# Side-chain replacements in a minibinder for dihydroneopterin aldolase

The target is dihydroneopterin aldolase from Candidatus Pelagibacteraceae.

Target sequence: MSEKKVIKIKNNIKTSEEVIIIKNLKLNAKFGYYPHEKITKQELVFNLKIFTNENLYQDNSLNEIIDYDQIIKIIKKILNEDINFLETLSEKIITKIFDDQRVNKVKIRIEKTQAVKECESVGYEITKKRI

Starting binder sequence: NPLVFDAEAQAYIREFEKIFNEEEMAELRQMLQYFAGGKITREQAEHVHRRININAGRSPEEQKEYAAIVAKLLDAVERQVRAQ

This is the structural model for those sequences.
Amino acid sequence: MSEKKVIKIKNNIKTSEEVIIIKNLKLNAKFGYYPHEKITKQELVFNLKIFTNENLYQDNSLNEIIDYDQIIKIIKKILNEDINFLETLSEKIITKIFDDQRVNKVKIRIEKTQAVKECESVGYEITKKRI
Amino acid sequence: NPLVFDAEAQAYIREFEKIFNEEEMAELRQMLQYFAGGKITREQAEHVHRRININAGRSPEEQKEYAAIVAKLLDAVERQVRAQ
Repeated sequence: MSEKKVIKIKNNIKTSEEVIIIKNLKLNAKFGYYPHEKITKQELVFNLKIFTNENLYQDNSLNEIIDYDQIIKIIKKILNEDINFLETLSEKIITKIFDDQRVNKVKIRIEKTQAVKECESVGYEITKKRI
Repeated sequence: NPLVFDAEAQAYIREFEKIFNEEEMAELRQMLQYFAGGKITREQAEHVHRRININAGRSPEEQKEYAAIVAKLLDAVERQVRAQ
């Protein structure tokens, strides 16, 4: 009786979405519109949520999951480009992440922690969705 | 066209050549050219110099010492630019 009830409840519960989280990734980069921002590196802080549909996988293969190490490599590679605006940086990162067809939504926030002395950070946040 | 720094500014630049590695010197020289050309303010130039030392992991004591030297270097550059 209780085993069938527990099994039936589990069989009626499905994953709605899975989320890969990158929290407070701190990278130093030459970034920004102003000439002095192009001379030296500043701290940028990245926060991402990457939403996927339910995946079937076995607990012995990284190929069946989204690899946050690859996402971090993407971010680091794009930071080598000469980019002026957080909006542009966000767009380039998100576009590359969506190359993985399992990704259906990405939320990204990028902050400059040293740009304005009166606040801890200033930044940009955007969410994009596959249609 | 890069500014050719006079003997006074060069003396301070040579002090940093003893302290800074090649990358740090390139950043310093670029900051000085932007400052001399009016592309950045003195406050922005001092900010770049602080960033160079922070990124290099220099101590607060070293940062304070080198900030005093860069202030004199920026003074020398301003004097040279005003004289031209």

All structures and binding effects here are computational predictions, not measurements.

## The binder's second helix and the following loop

Q: What does K39I do to the starting binder, the first reference?

A: It scores above the start and becomes the reference. The binder's loop residue Lys39 only grazes target Pro35, whereas isoleucine packs against it. A branched hydrocarbon probably suits the nonpolar proline ring better than a flexible, charged chain.

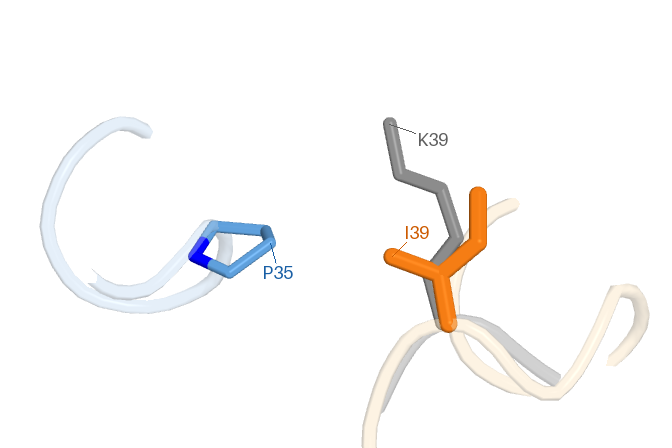
K39I beside target Pro35, with the old side chain gray, the new one orange and the target blue. In every panel, a dashed line is a polar contact in that particular model; the description keeps to bonds found in a majority of the models.

Q: How does E27L, in helix 2, fare?

A: Predicted affinity is lower, so the reference stays. Binder Glu27 rests against target Thr40, but the leucine design cannot be placed reliably. A polar side chain may be a better neighbor for the threonine hydroxyl.

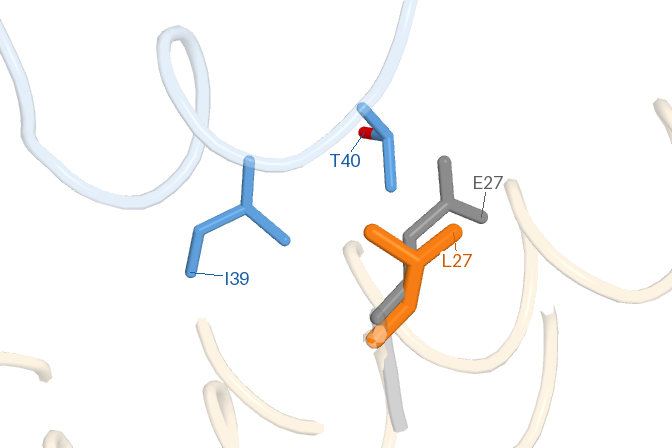
E27L with target Ile39 and Thr40.

Q: What happens with L3V/I39L?

A: This design comes out behind in the prediction. Binder position 3 has no lasting target contact either way, while Leu39 loses isoleucine's contact with target Pro35, suggesting that shape matters there. Binder Arg51 also gains packing against target Gln42 but loses its hydrogen bonds to the target's Lys41 backbone and Gln114.

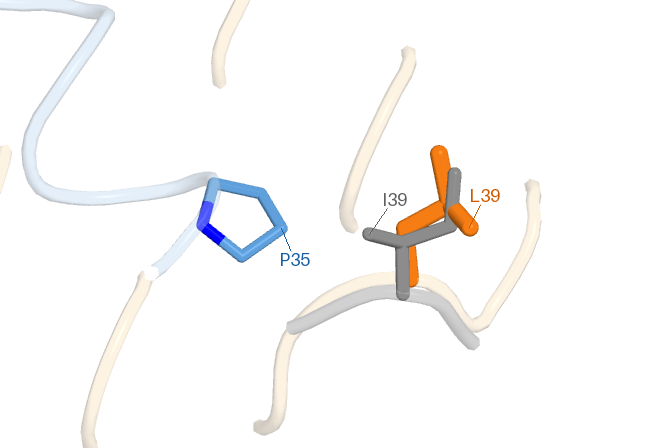
I39L beside target Pro35.

## Around target His36, Ile39 and Thr40

Q: How does I40H/R51Q compare?

A: It scores far below the reference. There, the binder's loop residue Ile40 lies against target His36, and Arg51 in helix 3 adds packing against target Thr40 and Gln114 to its hydrogen bonds. Histidine brings polarity and glutamine has less reach, but the new pose is too uncertain to explain the drop.

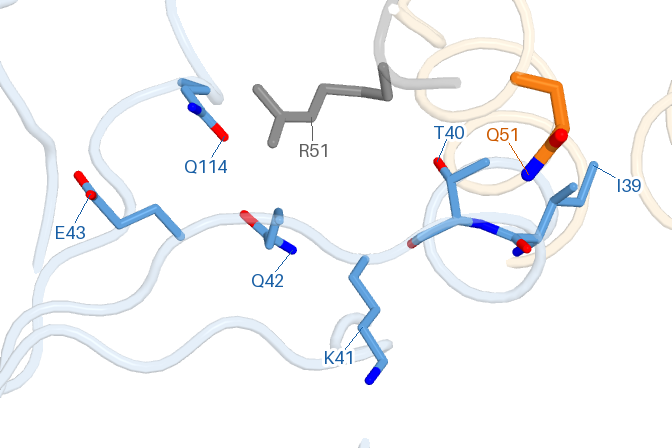
R51Q, laid onto the reference pose, near target Thr40, Lys41 and Gln114.

Q: What is the effect of E27K/I40V?

A: It is predicted to weaken binding greatly. Lysine reverses the charge beside target Thr40, and valine shortens the side chain that meets target His36. Either could be responsible, and no dependable pose emerges.

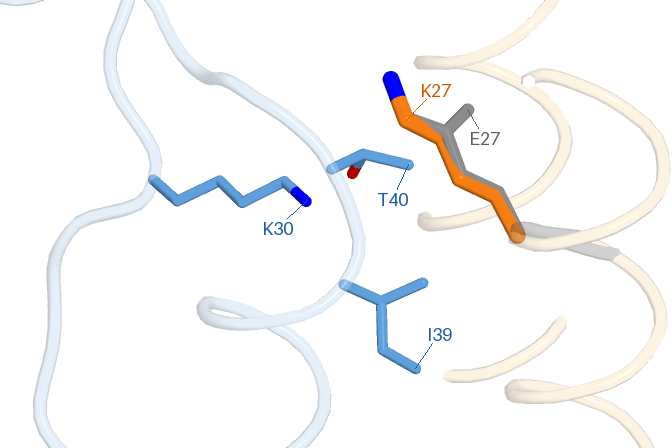
E27K, laid onto the reference pose, with target Lys30, Ile39 and Thr40.

Q: Where does Q30V/I39Y land?

A: It scores below the reference. Before the replacements, binder Gln30 in helix 2 contacts target Ile39, and the binder's own Ile39 contacts target Pro35. Valine is less suited to helices and tyrosine is bulky, though with the placement unresolved these are only possible causes.

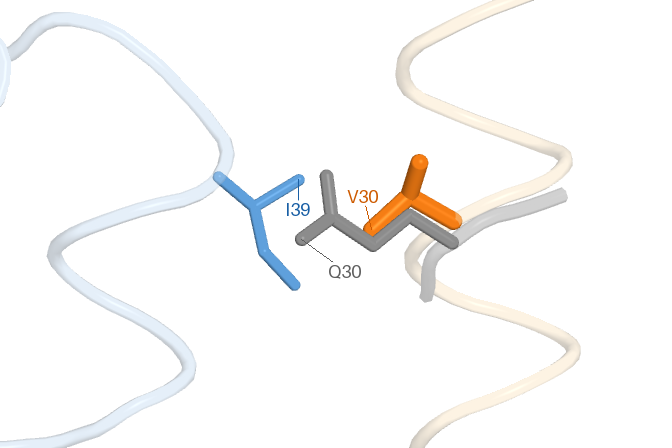
Q30V beside target Ile39.

Q: What follows from H47I/V48M in helix 3?

A: Predicted affinity is much lower. In the reference, binder His47 touches target His36, and binder Val48 sits against target His36 and Ile39. The longer methionine might crowd this spot, but the pose is unreliable and the loss of histidine could also matter.

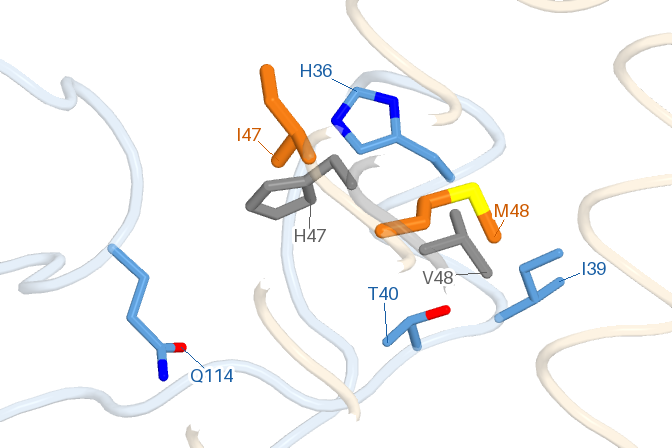
V48M and H47I with target His36, Ile39, Thr40 and Gln114.

Q: How does E27S/R51L fare?

A: It scores far above the reference, and both replacements are carried forward. Binder Ser27 exchanges glutamate's packing against target Thr40 for a hydrogen bond to the backbone of target Ile39. Binder Leu51 gives up arginine's hydrogen bonds but still packs against target Thr40 and Gln114. Leucine may cover this surface without the cost of burying a charge, although the pair does not separate the two effects.

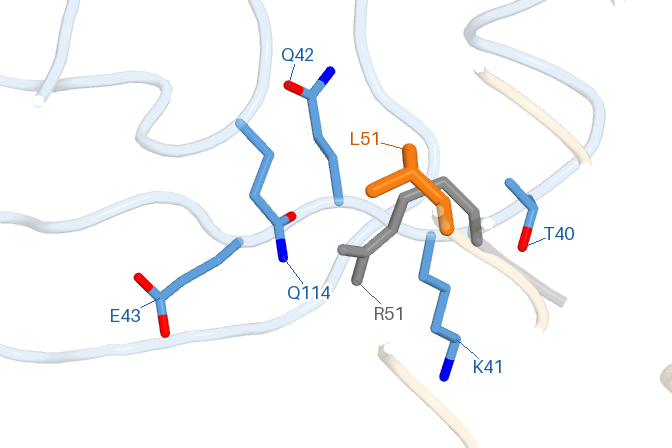
R51L near target Thr40, Lys41 and Gln114.

Q: What does I40F/V48A do?

A: It comes out far behind in the prediction. Binder Ile40 and Val48 both contact target His36 in the reference, and the valine also meets target Ile39. Enlarging one while shrinking the other may spoil their joint fit, though the design has no trustworthy pose to confirm it.

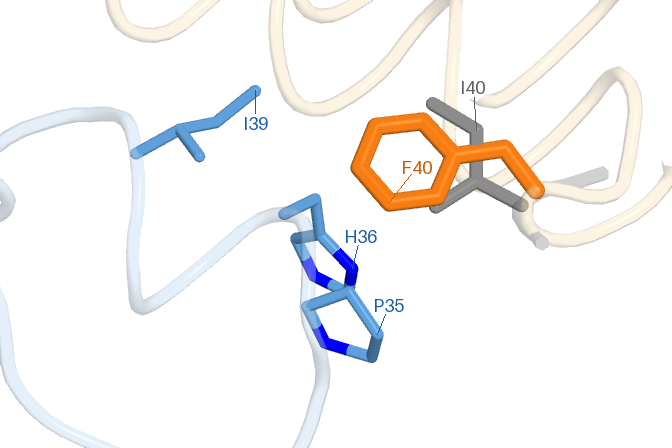
I40F with target Pro35, His36 and Ile39.

## The backbone of target Lys41

Q: What happens with N55D in helix 3?

A: The replacement is predicted to weaken binding. Binder Asn55 hydrogen-bonds to the backbone of target Lys41, whereas aspartate merely brushes target Asn28. Aspartate is similar in size but is charged and lacks the amide's hydrogen-bond donor, which plausibly explains the loss.

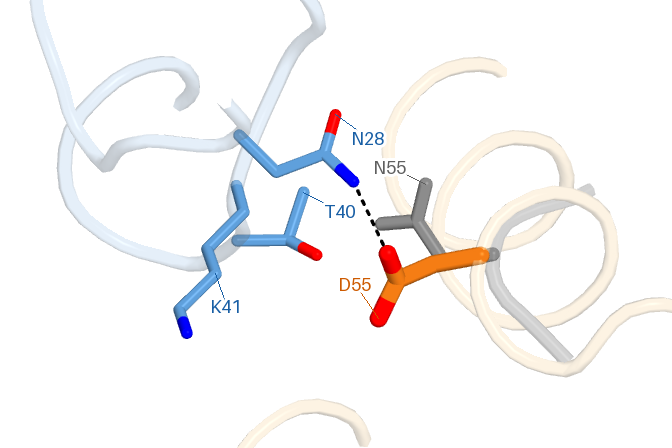
N55D with target Asn28, Thr40 and Lys41.

## The binder's loop and its flanking helices

Q: How does I40M compare?

A: Predicted affinity is far lower. Methionine still meets target His36, as isoleucine does, but binder Val48 loses contact with target Ile39. Isoleucine's particular shape may help hold the neighboring packing together.

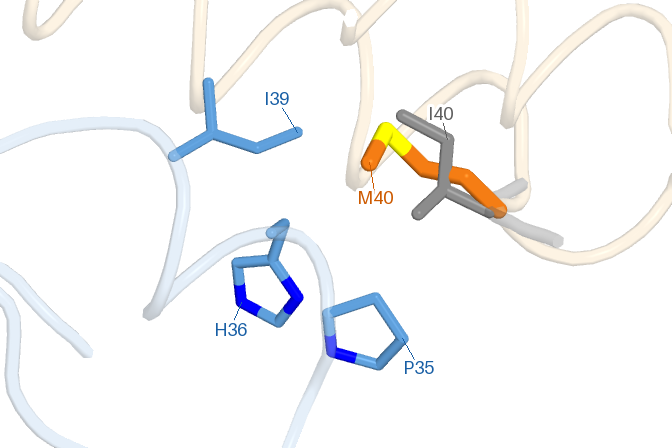
I40M with target Pro35, His36 and Ile39.

Q: What is the effect of I39T/L51P?

A: The design scores far below the reference. Threonine puts a hydroxyl where the binder meets target Pro35, and proline may distort helix 3 where leucine covers target Thr40 and Gln114. Both explanations are inferences, since the binder's placement is uncertain.

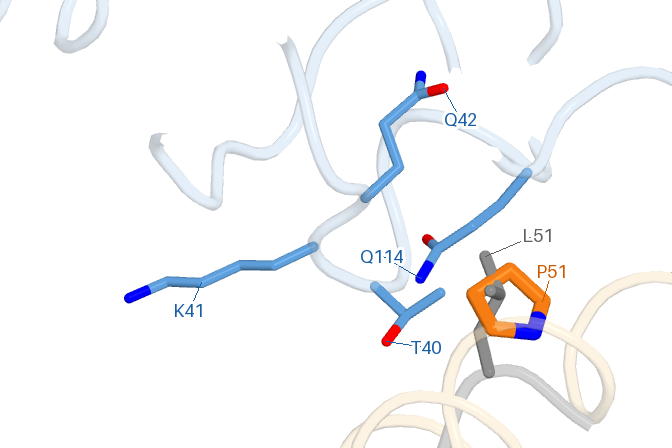
L51P near target Thr40, Lys41 and Gln114.

Q: Where does S27E/Q63I land?

A: It comes out ahead in the prediction and becomes the reference. In place of serine's hydrogen bond to the target Ile39 backbone, the restored Glu27 packs against target Ile39 and Thr40 and hydrogen-bonds to the latter. Binder Ile52 also gains contact with that threonine. Binder position 63, in helix 4, makes no steady target contact before or after, so glutamate is the likelier contributor, though this is unproven.

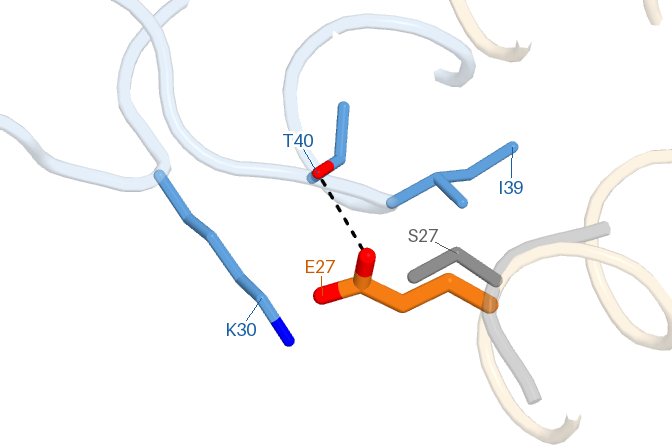
S27E with target Lys30, Ile39 and Thr40.

Q: What follows from E27M/Q44L?

A: The pair is predicted to weaken binding sharply. Methionine removes the carboxylate that bonds to target Thr40, and leucine replaces the helix 3 glutamine lying against target His36. These sites may prefer polar groups, but the new contacts cannot be modelled with confidence.

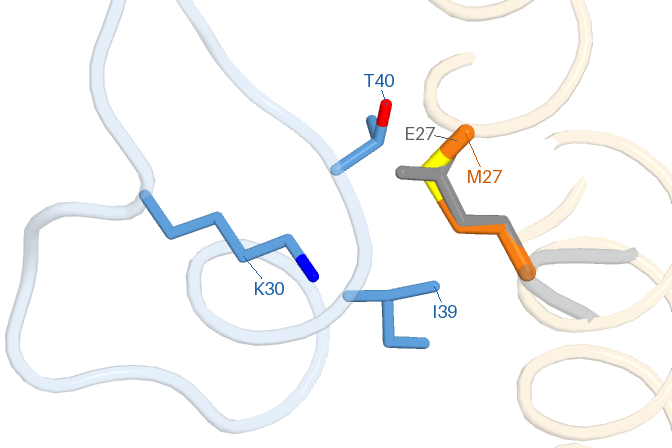
E27M, laid onto the reference pose, with target Lys30, Ile39 and Thr40.

## The binder's third helix and target Gln114

Q: What does H47G/V48D do?

A: It scores far below the reference. There, binder His47 hydrogen-bonds to the backbone of target Gln114, and binder Val48 nestles against target His36 and Ile39. Glycine removes a side chain and may loosen the helix, while aspartate brings charge to a largely nonpolar contact. No reliable pose shows which matters more.

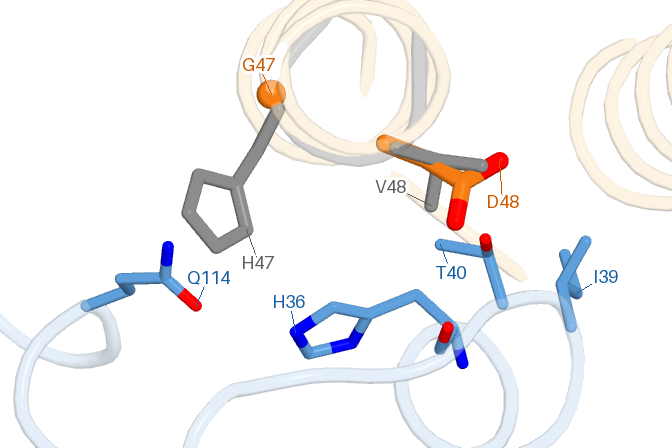
V48D and H47G, laid onto the reference pose, with target His36, Ile39, Thr40 and Gln114.

Q: How does Y34F/L51Q fare?

A: Predicted affinity is lower. Binder Phe34, in helix 2, keeps tyrosine's contacts with target Pro35 and Ile39. Binder Gln51 keeps leucine's packing and adds a hydrogen bond to target Gln114, while binder His47 trades its bond to that residue's backbone for contact with target Ala115. A new hydrogen bond does not guarantee a better prediction.

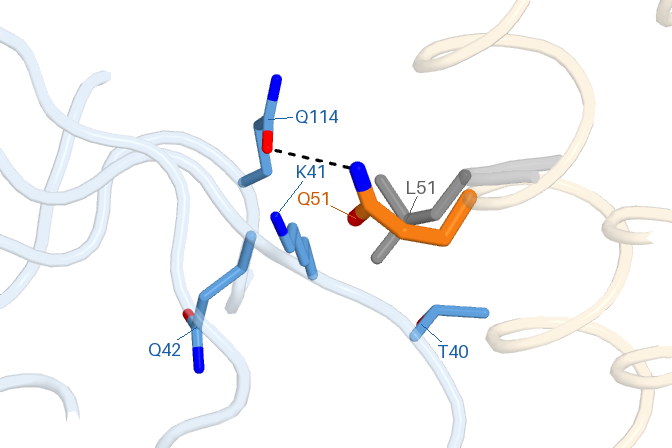
L51Q near target Thr40, Lys41 and Gln114.

Q: What happens with L51N?

A: It comes out far behind in the prediction. Asparagine keeps contact with target Gln114 but not Thr40, suggesting that leucine's nonpolar cover of the threonine matters. Binder Glu27 also loses target Ile39, and binder His47 exchanges its hydrogen bond for packing against target His36 and Ala115.

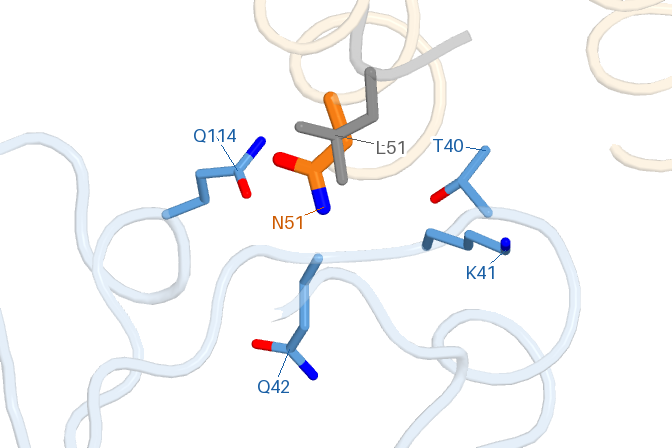
L51N near target Thr40, Lys41 and Gln114.

Q: How does Q44E compare?

A: It scores about level with the reference, which is retained. Glutamate lies against target His36 as glutamine does, so this position appears to tolerate a negative charge when the shape is preserved.

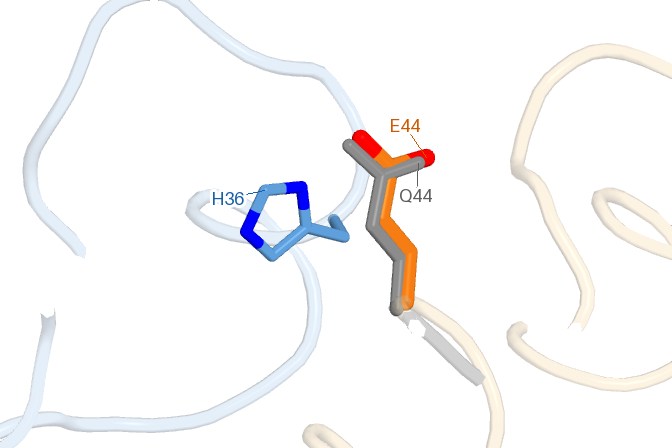
Q44E beside target His36.

Q: What is the effect of E27S/L51H?

A: Predicted affinity is much lower. Binder Ser27 only skims target Ile39 and Thr40, losing glutamate's packing and hydrogen bond. Binder His51 contacts and hydrogen-bonds to target Gln114 but leaves Thr40, while binder His47 swaps its hydrogen bond for contact with target His36. Withdrawing two side chains from the threonine probably contributes.

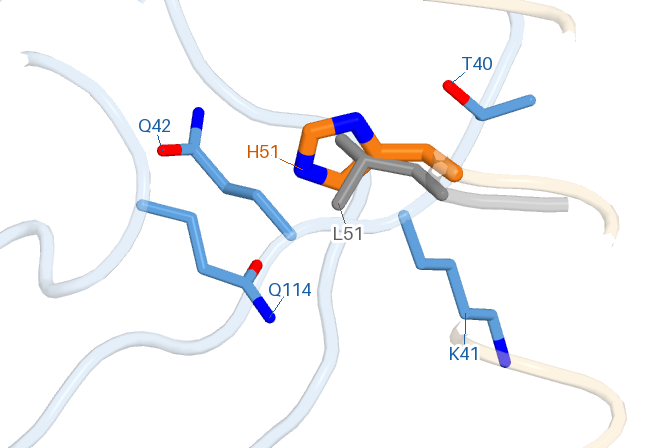
L51H near target Thr40, Lys41 and Gln114.

## The whole interface

The best design is K39I/R51L/Q63I, with binder Glu27 restored. It scores far above the start, and its interface is confidently predicted.

Final binder sequence: NPLVFDAEAQAYIREFEKIFNEEEMAELRQMLQYFAGGIITREQAEHVHRLININAGRSPEEIKEYAAIVAKLLDAVERQVRAQ

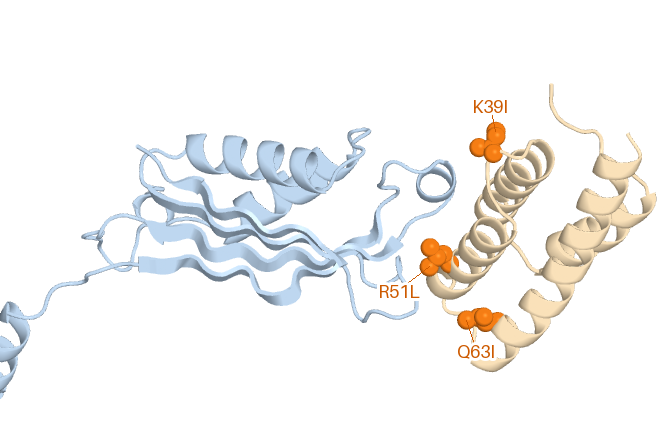
The final complex, with the target pale blue, the binder pale orange and the side chains that differ from the start as orange spheres.

The predictions favor closely fitted, nonpolar packing over target Pro35, His36 and Ile39. The binder supplies it with an aromatic ring at 34, isoleucines at 39 and 40, and valine at 48, supported by Gln30, Met31 and either glutamine or glutamate at 44.

Around target Thr40, they favor the binder's nonpolar Leu51 and Ile52 alongside a hydrogen-bonding Glu27. Binder His47 and Asn55 add hydrogen bonds to the target backbone at Gln114 and Lys41, respectively. Binder Ile63 has no evident interface role.

The clearest replacements to avoid in the binder, each predicted to weaken binding by itself, are leucine at 27, methionine at 40, asparagine at 51 and aspartate at 55. Paired replacements also argue, less directly, against reshaping Ile39 or Val48 and against putting glycine or proline in helix 3.